# Nanobody design against flagellar protein FliS

The target is flagellar protein FliS from Actinomycetes.

Target sequence: MSADPRARYLHQRVMTATPGQRVVMLYDRLALDLTRADDALADTVSDVYSAGQHVDHAMQIVAELAGSLRHERGGPADNLASIYYYLLGELTAVRGGATARLAGARDIVGTLRDAWSTAVTSTMAPAAAGAWVG

Starting nanobody, numbered sequentially along the chain: QVQLVESGGGSVQPGESLRLSCQASGRSSFFLNMAWYRQAPGKQRELVARINLLGATEYGDSAWGRFTISRDNTRNTVYLQMTSLNVEDTAVYYCNGISLESILTGPSDGYWGRGTQVTVSS

Predicted starting complex, target first:
């Protein structure tokens, strides 16, 4: 049970969101995880444990996005799946200590997030929307 | 409060079929992926089948070719159709689901049902 106003608000957002808005929510949280990981690593006393937890959660979100792709030979889902698998590889490397790769992963996530956010607020759907919503 | 509730378990003879159901009780929740796992006595829990929101499926080795997972998003229910059952399928079958709401708040193992027993014996 949630008496917490923040939890109640989140529930309401989730249950009233369109499919596209739900994808944006996933990207927003993914981007936040990577920002938090970067902040933890940049702290005066680098917090590798906290950064690792944020990266692990980011990887969980990428896996959920990849698992939600519509299977279609040669369609937009193939390109997007390749991006997600690339992201998982980069985040795994960050988890293993290659922290310089975090910046590139953040750039990719930001680009995808912006594309999805734009599609949700416009009258035209991008190719990525067809790959996910289907 | 969301609770996953499995049903449809029971005792059957080898070669027979069963259909398991898992339904979310309580307030509505938006599930991304839902899955069936099983645990036989003395064994580790293993994936049987998984299905995402769009209907894409993944099967564990023990289920391939004999079991079918499906979901009905309007009833917030996932099913496992099991055919050609044999003694080795005897286990407690568990439903698992990861909700959008839970994953947005942090790392999530999702929700687990309490399980339903399937027994195959002659």
């Amino acid at each position: 049970m949630s008496a917490d106003p923040r939890a109640r608000y989140l529930h309401q957002r989730v249950m009233t969101a369109t499919p596209g808005q739900r994808v944006v929510m996933l990207y927003d949280r993914l981007a936040l995880d990577l920002t938090r990981a970067d902040d933890a690593l940049a702290d005066t006393v680098s917090d590798v444990y906290s950064a690792g937890q944020h990266v692990d959660h980011a990887m969980q979100i990428v896996a959920e996005l990849a698992g939600s792709l519509r299977h279609e030979r040669g369609g937009p889902a193939d390109n997007l799946a390749s991006i997600y698998y690339y992201l998982l590889g980069e985040l795994t490397a960050v988890r293993g200590g290659a922290t310089a790769r975090l910046a590139g992963a953040r750039d990719i996530v930001g680009t995808l997030r912006d594309a999805w956010s734009t599609a949700v607020t416009s009258t035209m759907a991008p190719a990525a929307a067809g790959a996910w919503v289907g | 409060q969301v609770q996953l509730v499995e049903s449809g378990g029971g005792s059957v003879q080898p070669g027979e079929s069963l259909r398991l159901s898992c339904q979310a009780s309580g307030r509505s929740s938006f599930f991304l992926n839902m899955a069936w796992y099983r645990q036989a006595p003395g064994k580790q829990r293993e994936l049987v089948a998984r299905i995402n929101l769009l209907g894409a499926t993944e099967y564990g080795d023990s289920a391939w070719g004999r079991f079918t997972i499906s979901r009905d998003n309007t009833r917030n229910t996932v099913y496992l159709q099991m055919t050609s059952l044999n003694v080795e399928d005897t286990a407690v079958y568990y439903c698992n689901g990861i909700s959008l709401e839970s994953i947005l708040t942090g790392p999530s193992d999702g929700y687990w049902g309490r399980g339903t027993q399937v027994t195959v014996s002659s």

Every structure and every effect on binding described here comes from a computer model's predictions, and none has been measured.

## CDR1, CDR2 and the tip of CDR3

The first candidate combines S28L and F30L in CDR1 with L104V in CDR3. In the starting nanobody, S28 grazes target H11 and M15, and F30 rests against target R22. L104 sits against target L10, M25 and L26, with its backbone hydrogen-bonded to target R29. Predicted binding is weaker, and the starting design remains the parent. The model cannot place the candidate reliably. Shortening two hydrophobic contact residues may leave gaps, though no single change can be blamed.

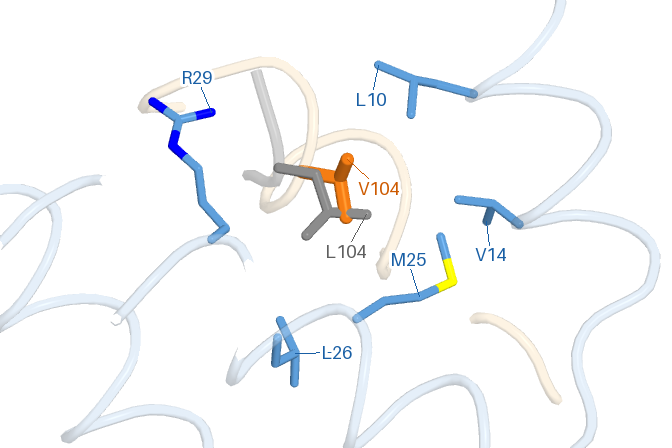
L104V near target L10, M25, L26 and R29, with the old side chain in gray, the new one in orange and target residues in blue. The close-ups each come from a single predicted structure, whose polar contacts are dashed; the text goes by what most predictions agree on, which may be fewer bonds.

Next come F30Y, at the ring facing target R22, and N52Q, at a CDR2 residue that touches target G67 and hydrogen-bonds to its backbone. This candidate comes out ahead in the prediction and becomes the parent. Y30 keeps the R22 contact and also reaches target G134, while Q52 stays against G67 without the hydrogen bond. That bond appears dispensable, but the gain could come from either change.

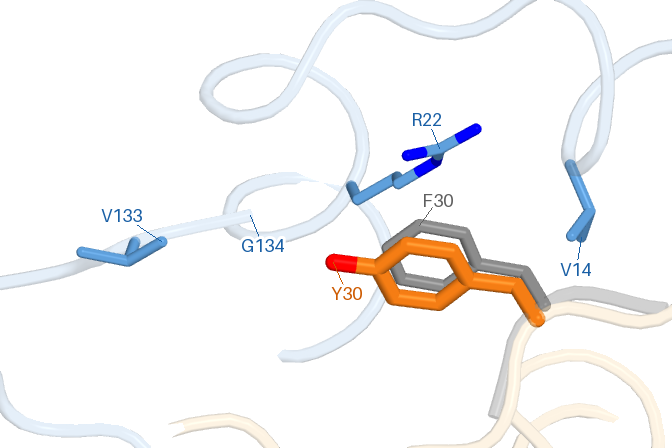
F30Y beside target V14, R22, V133 and G134.

L54Y replaces a CDR2 leucine that lies against target R70 and V133 in this parent. Predicted binding is stronger, so the tyrosine is carried forward. Y54 keeps R70 but loses V133. The contacts alone do not explain the gain, although a flat ring with a polar tip may suit an arginine neighbor better than leucine does.

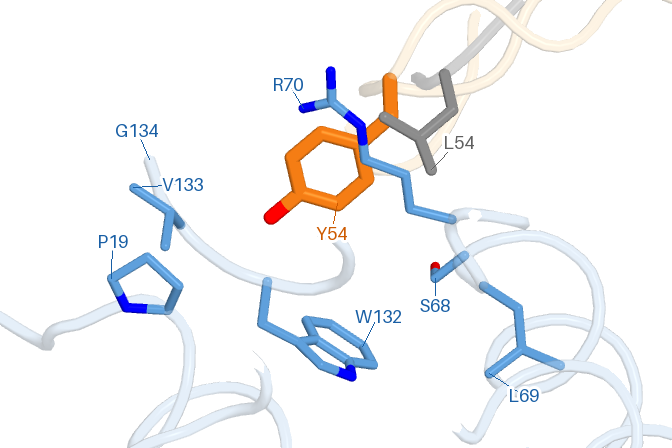
L54Y among target S68, R70, V133 and G134.

## Around target H11, R22 and H57

R27V removes a CDR1 arginine that leans on target H11, and G106D adds an acid where the CDR3 backbone hydrogen-bonds to target H57. The candidate scores far below the parent. D106 forms salt bridges with target R29 and R36, but V27 has no lasting contact, and the backbone bonds from positions 106 and 108 to target H57 and Q60 are gone. Binder E101 and L104 pick up contacts with target V14 and R29, respectively. The new charge pairs apparently cannot repay what is lost in the two loops.

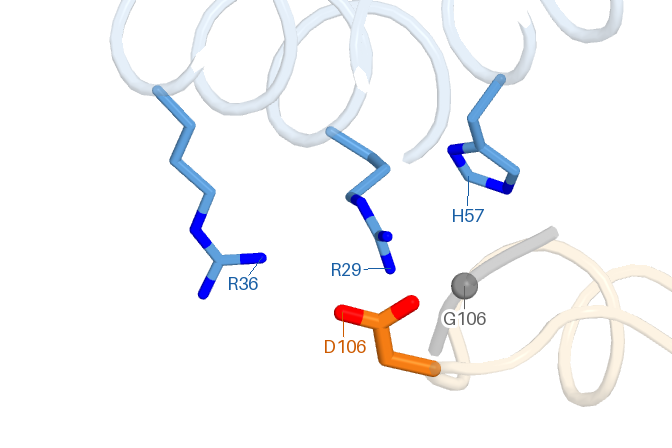
G106D with target R29, R36 and H57.

Y30A, made alone, strips away the ring that covers target R22. By the model, this candidate is much less likely to bind. Alanine hardly reaches R22, and a new contact between binder E101 and target V14 does not compensate. The broad ring surface against the arginine is probably an important part of the interface.

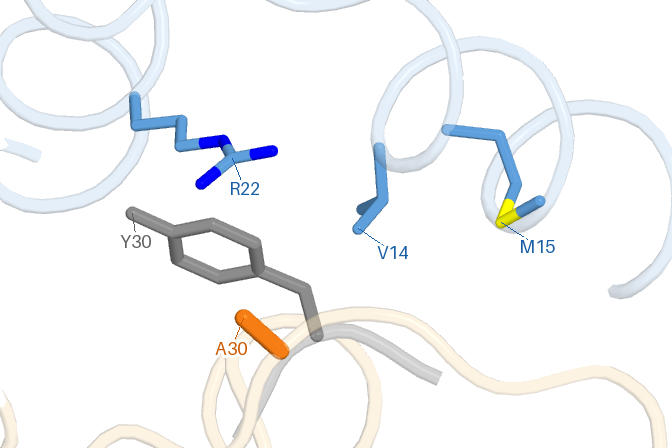
Y30A next to target V14, M15 and R22.

Three CDR3 changes follow together: E101S, G106Y and S108I. E101 touches target L10 and H11 and hydrogen-bonds to H11, while the backbones of G106 and S108 bond to target H57 and Q60. Predicted binding is much weaker, and no dependable bound arrangement emerges. Losing the glutamate's reach could be responsible, as could adding bulk where the loop runs close to the helix.

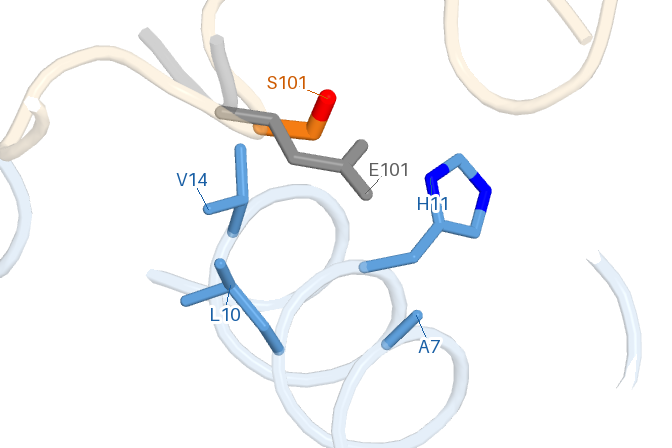
E101S laid onto the parent's pose, near target A7, L10, H11 and V14.

S29L, Q52H and G106D alter all three loops. Binder S29 only brushes target M15, Q52 rests on target G67, and G106 makes its backbone bond to target H57. The candidate falls far behind in the prediction. Its position on the target is too uncertain to read contacts from, so the cause is unresolved.

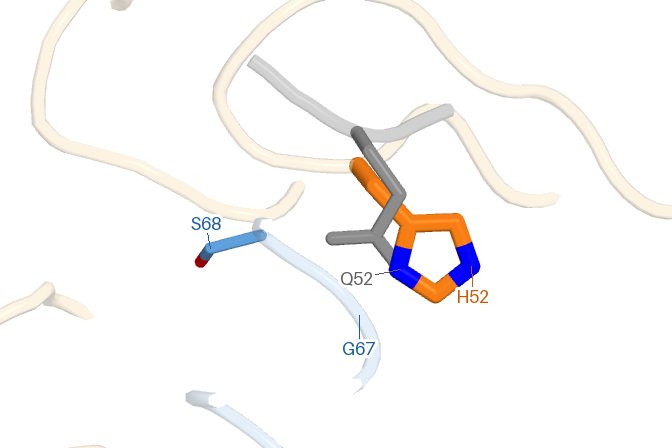
Q52H laid onto the parent's pose, beside target G67 and S68.

R27K and E101S change both binder residues that contact target H11, including the glutamate that hydrogen-bonds to it and touches target L10. The result scores well below the parent. K27 only skims H11, and S101 makes faint contact with target L10, H11 and V14. Lysine keeps the positive charge but lacks arginine's flat end, and serine is much shorter than glutamate, so together they probably leave H11 poorly held.

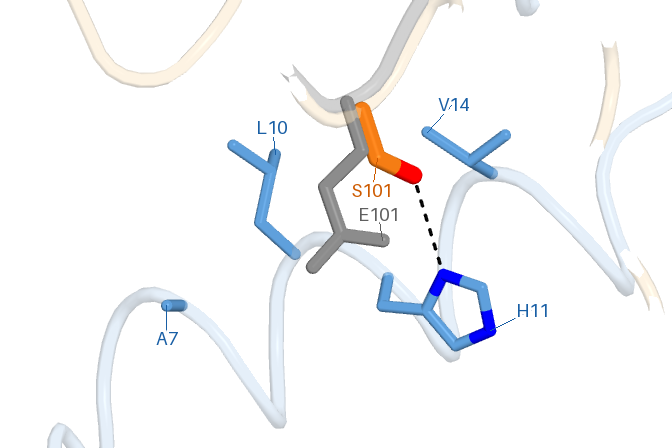
E101S facing target A7, L10, H11 and V14.

In CDR1, S29A trims the serine that grazes target M15, and Y30K replaces the ring on target R22. Predicted binding drops sharply. A29 has no consistent partner, K30 leaves R22 to hydrogen-bond with the backbone of target A17, and binder E101 gains a contact with target V14. As with alanine, R22 loses its aromatic cover, and a positive lysine is a plausible further liability beside arginine.

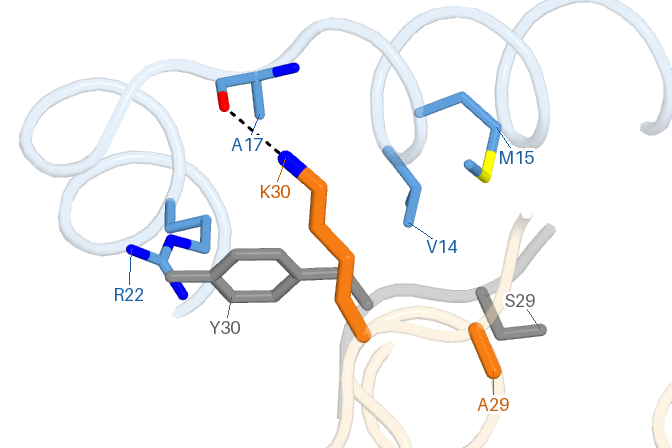
Y30K and S29A near target V14, M15, A17 and R22.

## The loop at target R70 and the CDR3 contacts

S29D puts an acid at the binder's light contact with target M15, and Y54F removes the hydroxyl from the ring against target R70. This pair comes out behind in the prediction. D29 still only brushes M15, while F54 touches target S68, R70 and V133. Wider contact is evidently not enough, and the cost may lie in the missing hydroxyl or in a charge with no partner.

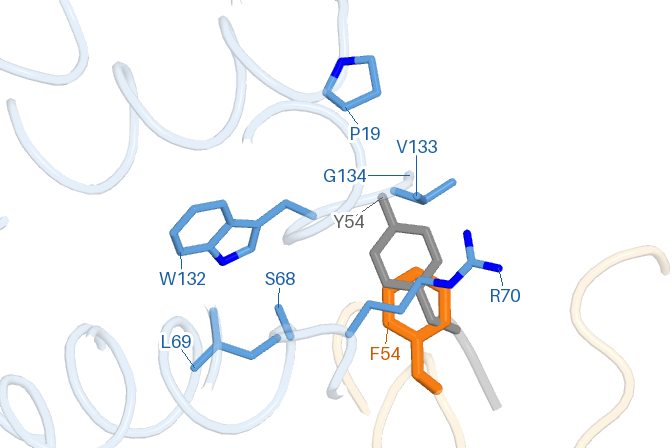
Y54F among target S68, R70, V133 and G134.

L104F enlarges the CDR3 leucine that sits against target M25 and L26 and bonds through its backbone to target R29. The model rates this candidate far less likely to bind and finds no trustworthy placement for it. A rigid ring probably does not fit the space. Since the earlier candidate carrying the smaller valine also lost ground, this hydrophobic site may be selective for leucine's shape.

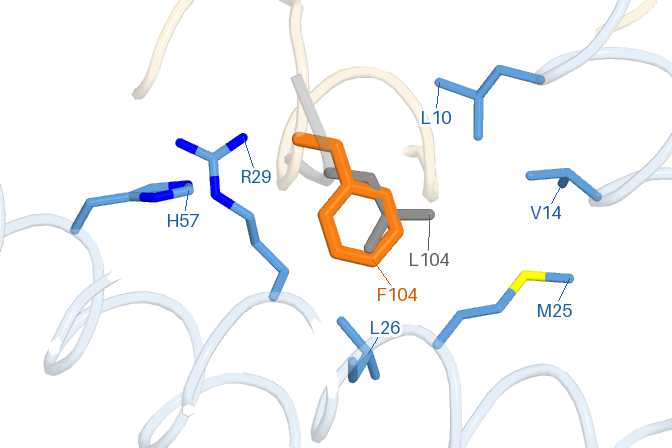
L104F laid onto the parent's pose, near target L10, M25, L26 and R29.

N33S, I103F and S108E all act along one target helix. In CDR1, N33 hydrogen-bonds to target E64. In CDR3, I103 lies against target Q60, I61 and E64 with a backbone bond to target H57, and the S108 backbone bonds to Q60. The candidate scores far below the parent, and the model settles on no clear pose. A shortened hydrogen-bond donor, a bulky ring and an extra acid near an already acidic surface are all possible causes.

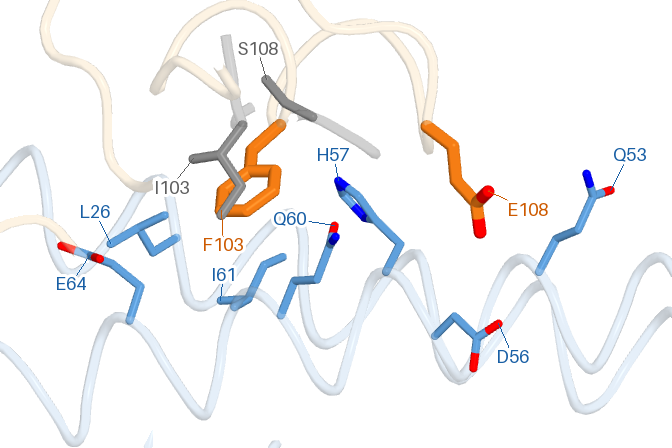
I103F and S108E along target D56, H57, Q60, I61 and E64.

Y54Q exchanges the ring on target R70 for an amide, and I103V shortens the side chain against target Q60, I61 and E64. Predicted binding is essentially unchanged, and the parent is kept. Q54 hydrogen-bonds to the backbones of target G67, S68 and L69 and touches S68 and V133. V103 retains only the backbone bond to target H57. Polar bonds may substitute for the ring at 54, although the two changes could also offset each other.

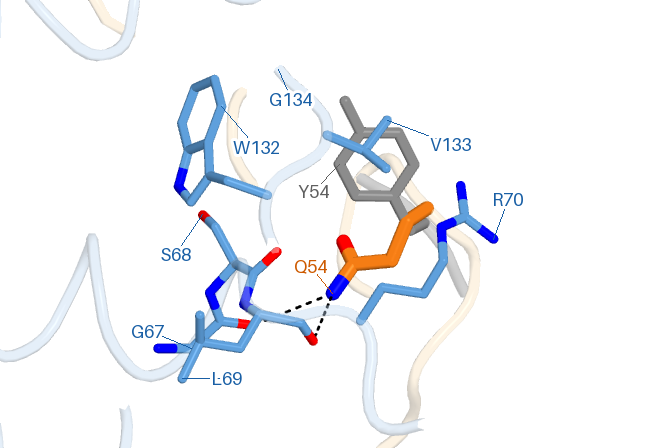
Y54Q beside target G67, S68, L69, R70 and V133.

Another candidate joins Y30F, Y59W and I103V. Y30 covers target R22, Y59 in CDR2 has no regular contact with the target, and I103 again starts against target Q60, I61 and E64. It scores above the parent and takes its place, with all three changes carried forward. F30 still covers R22, W59 stays off the target, and V103 keeps just its backbone bond to target H57. These contacts do not account for the gain, but they suggest that neither the hydroxyl at 30 nor isoleucine's extra carbon is required.

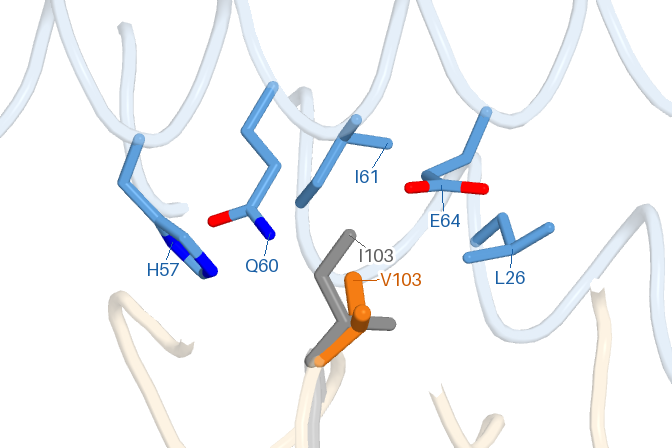
I103V near target H57, Q60, I61 and E64.

G106D now appears alone, replacing the glycine whose backbone bonds to target H57. Predicted binding is weaker. D106 makes only glancing contact with target R29 and H57, without the backbone bond or the salt bridges seen earlier. Glycine probably allows a close approach or a backbone shape that aspartate disrupts.

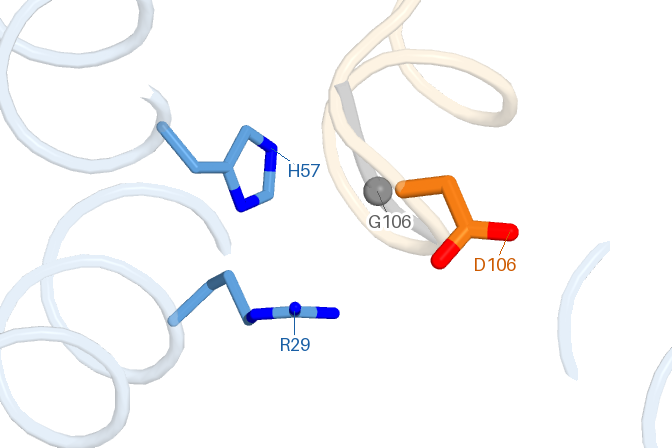
G106D beside target R29 and H57.

L32G removes the CDR1 side chain resting on target E64, and G106S adds a small side chain at the backbone contact with target H57. The candidate lands far behind in the prediction, with no reliable bound structure. The result fits a preference for glycine at 106, but losing L32 could equally remove a contact and loosen CDR1.

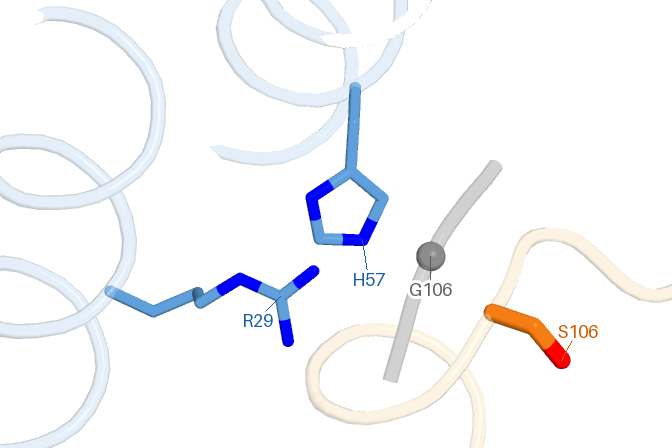
G106S next to target R29 and H57.

## The whole interface

The best design overall carries N52Q, L54Y, Y59W and I103V, with position 30 back at its original phenylalanine. Its predicted binding is much stronger than that of the starting nanobody, and the model is confident in the interface. In this complex, binder Y54 touches target S68, R70 and G134 and hydrogen-bonds to the G134 backbone.

Final sequence: QVQLVESGGGSVQPGESLRLSCQASGRSSFFLNMAWYRQAPGKQRELVARIQLYGATEWGDSAWGRFTISRDNTRNTVYLQMTSLNVEDTAVYYCNGISLESVLTGPSDGYWGRGTQVTVSS

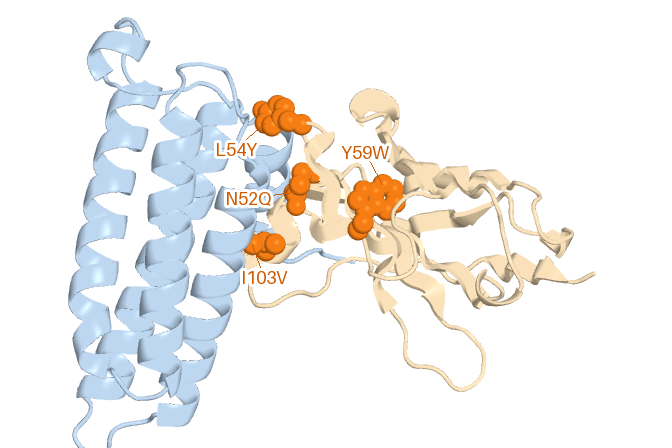
The final complex, with the target in pale blue, the binder in pale orange and the side chains that differ from the start as orange spheres.

The predictions favor a binder whose CDR3 follows the target helices closely. L100 covers target V14, R22 and L26, and L104 fits against target L10, M25 and L26. Backbone hydrogen bonds from binder positions 103 to 106 and 108 hold target R29, H57 and Q60. Leucine at 104 and glycine at 106 are the preferred residues, while valine is enough at 103.

Around that loop, the model favors an aromatic ring at 30 against target R22, either phenylalanine or tyrosine. At 54 it prefers tyrosine to leucine, and glutamine may be a workable alternative. R27 and E101 on target H11, and L32 and N33 on target E64, look worth keeping, though they were changed only in combinations.

The predictions argue against a small or positive residue at 30, a ring at 104, and aspartate at 106, even with target arginines nearby. Every candidate that replaced G106 is predicted to bind more weakly than its parent.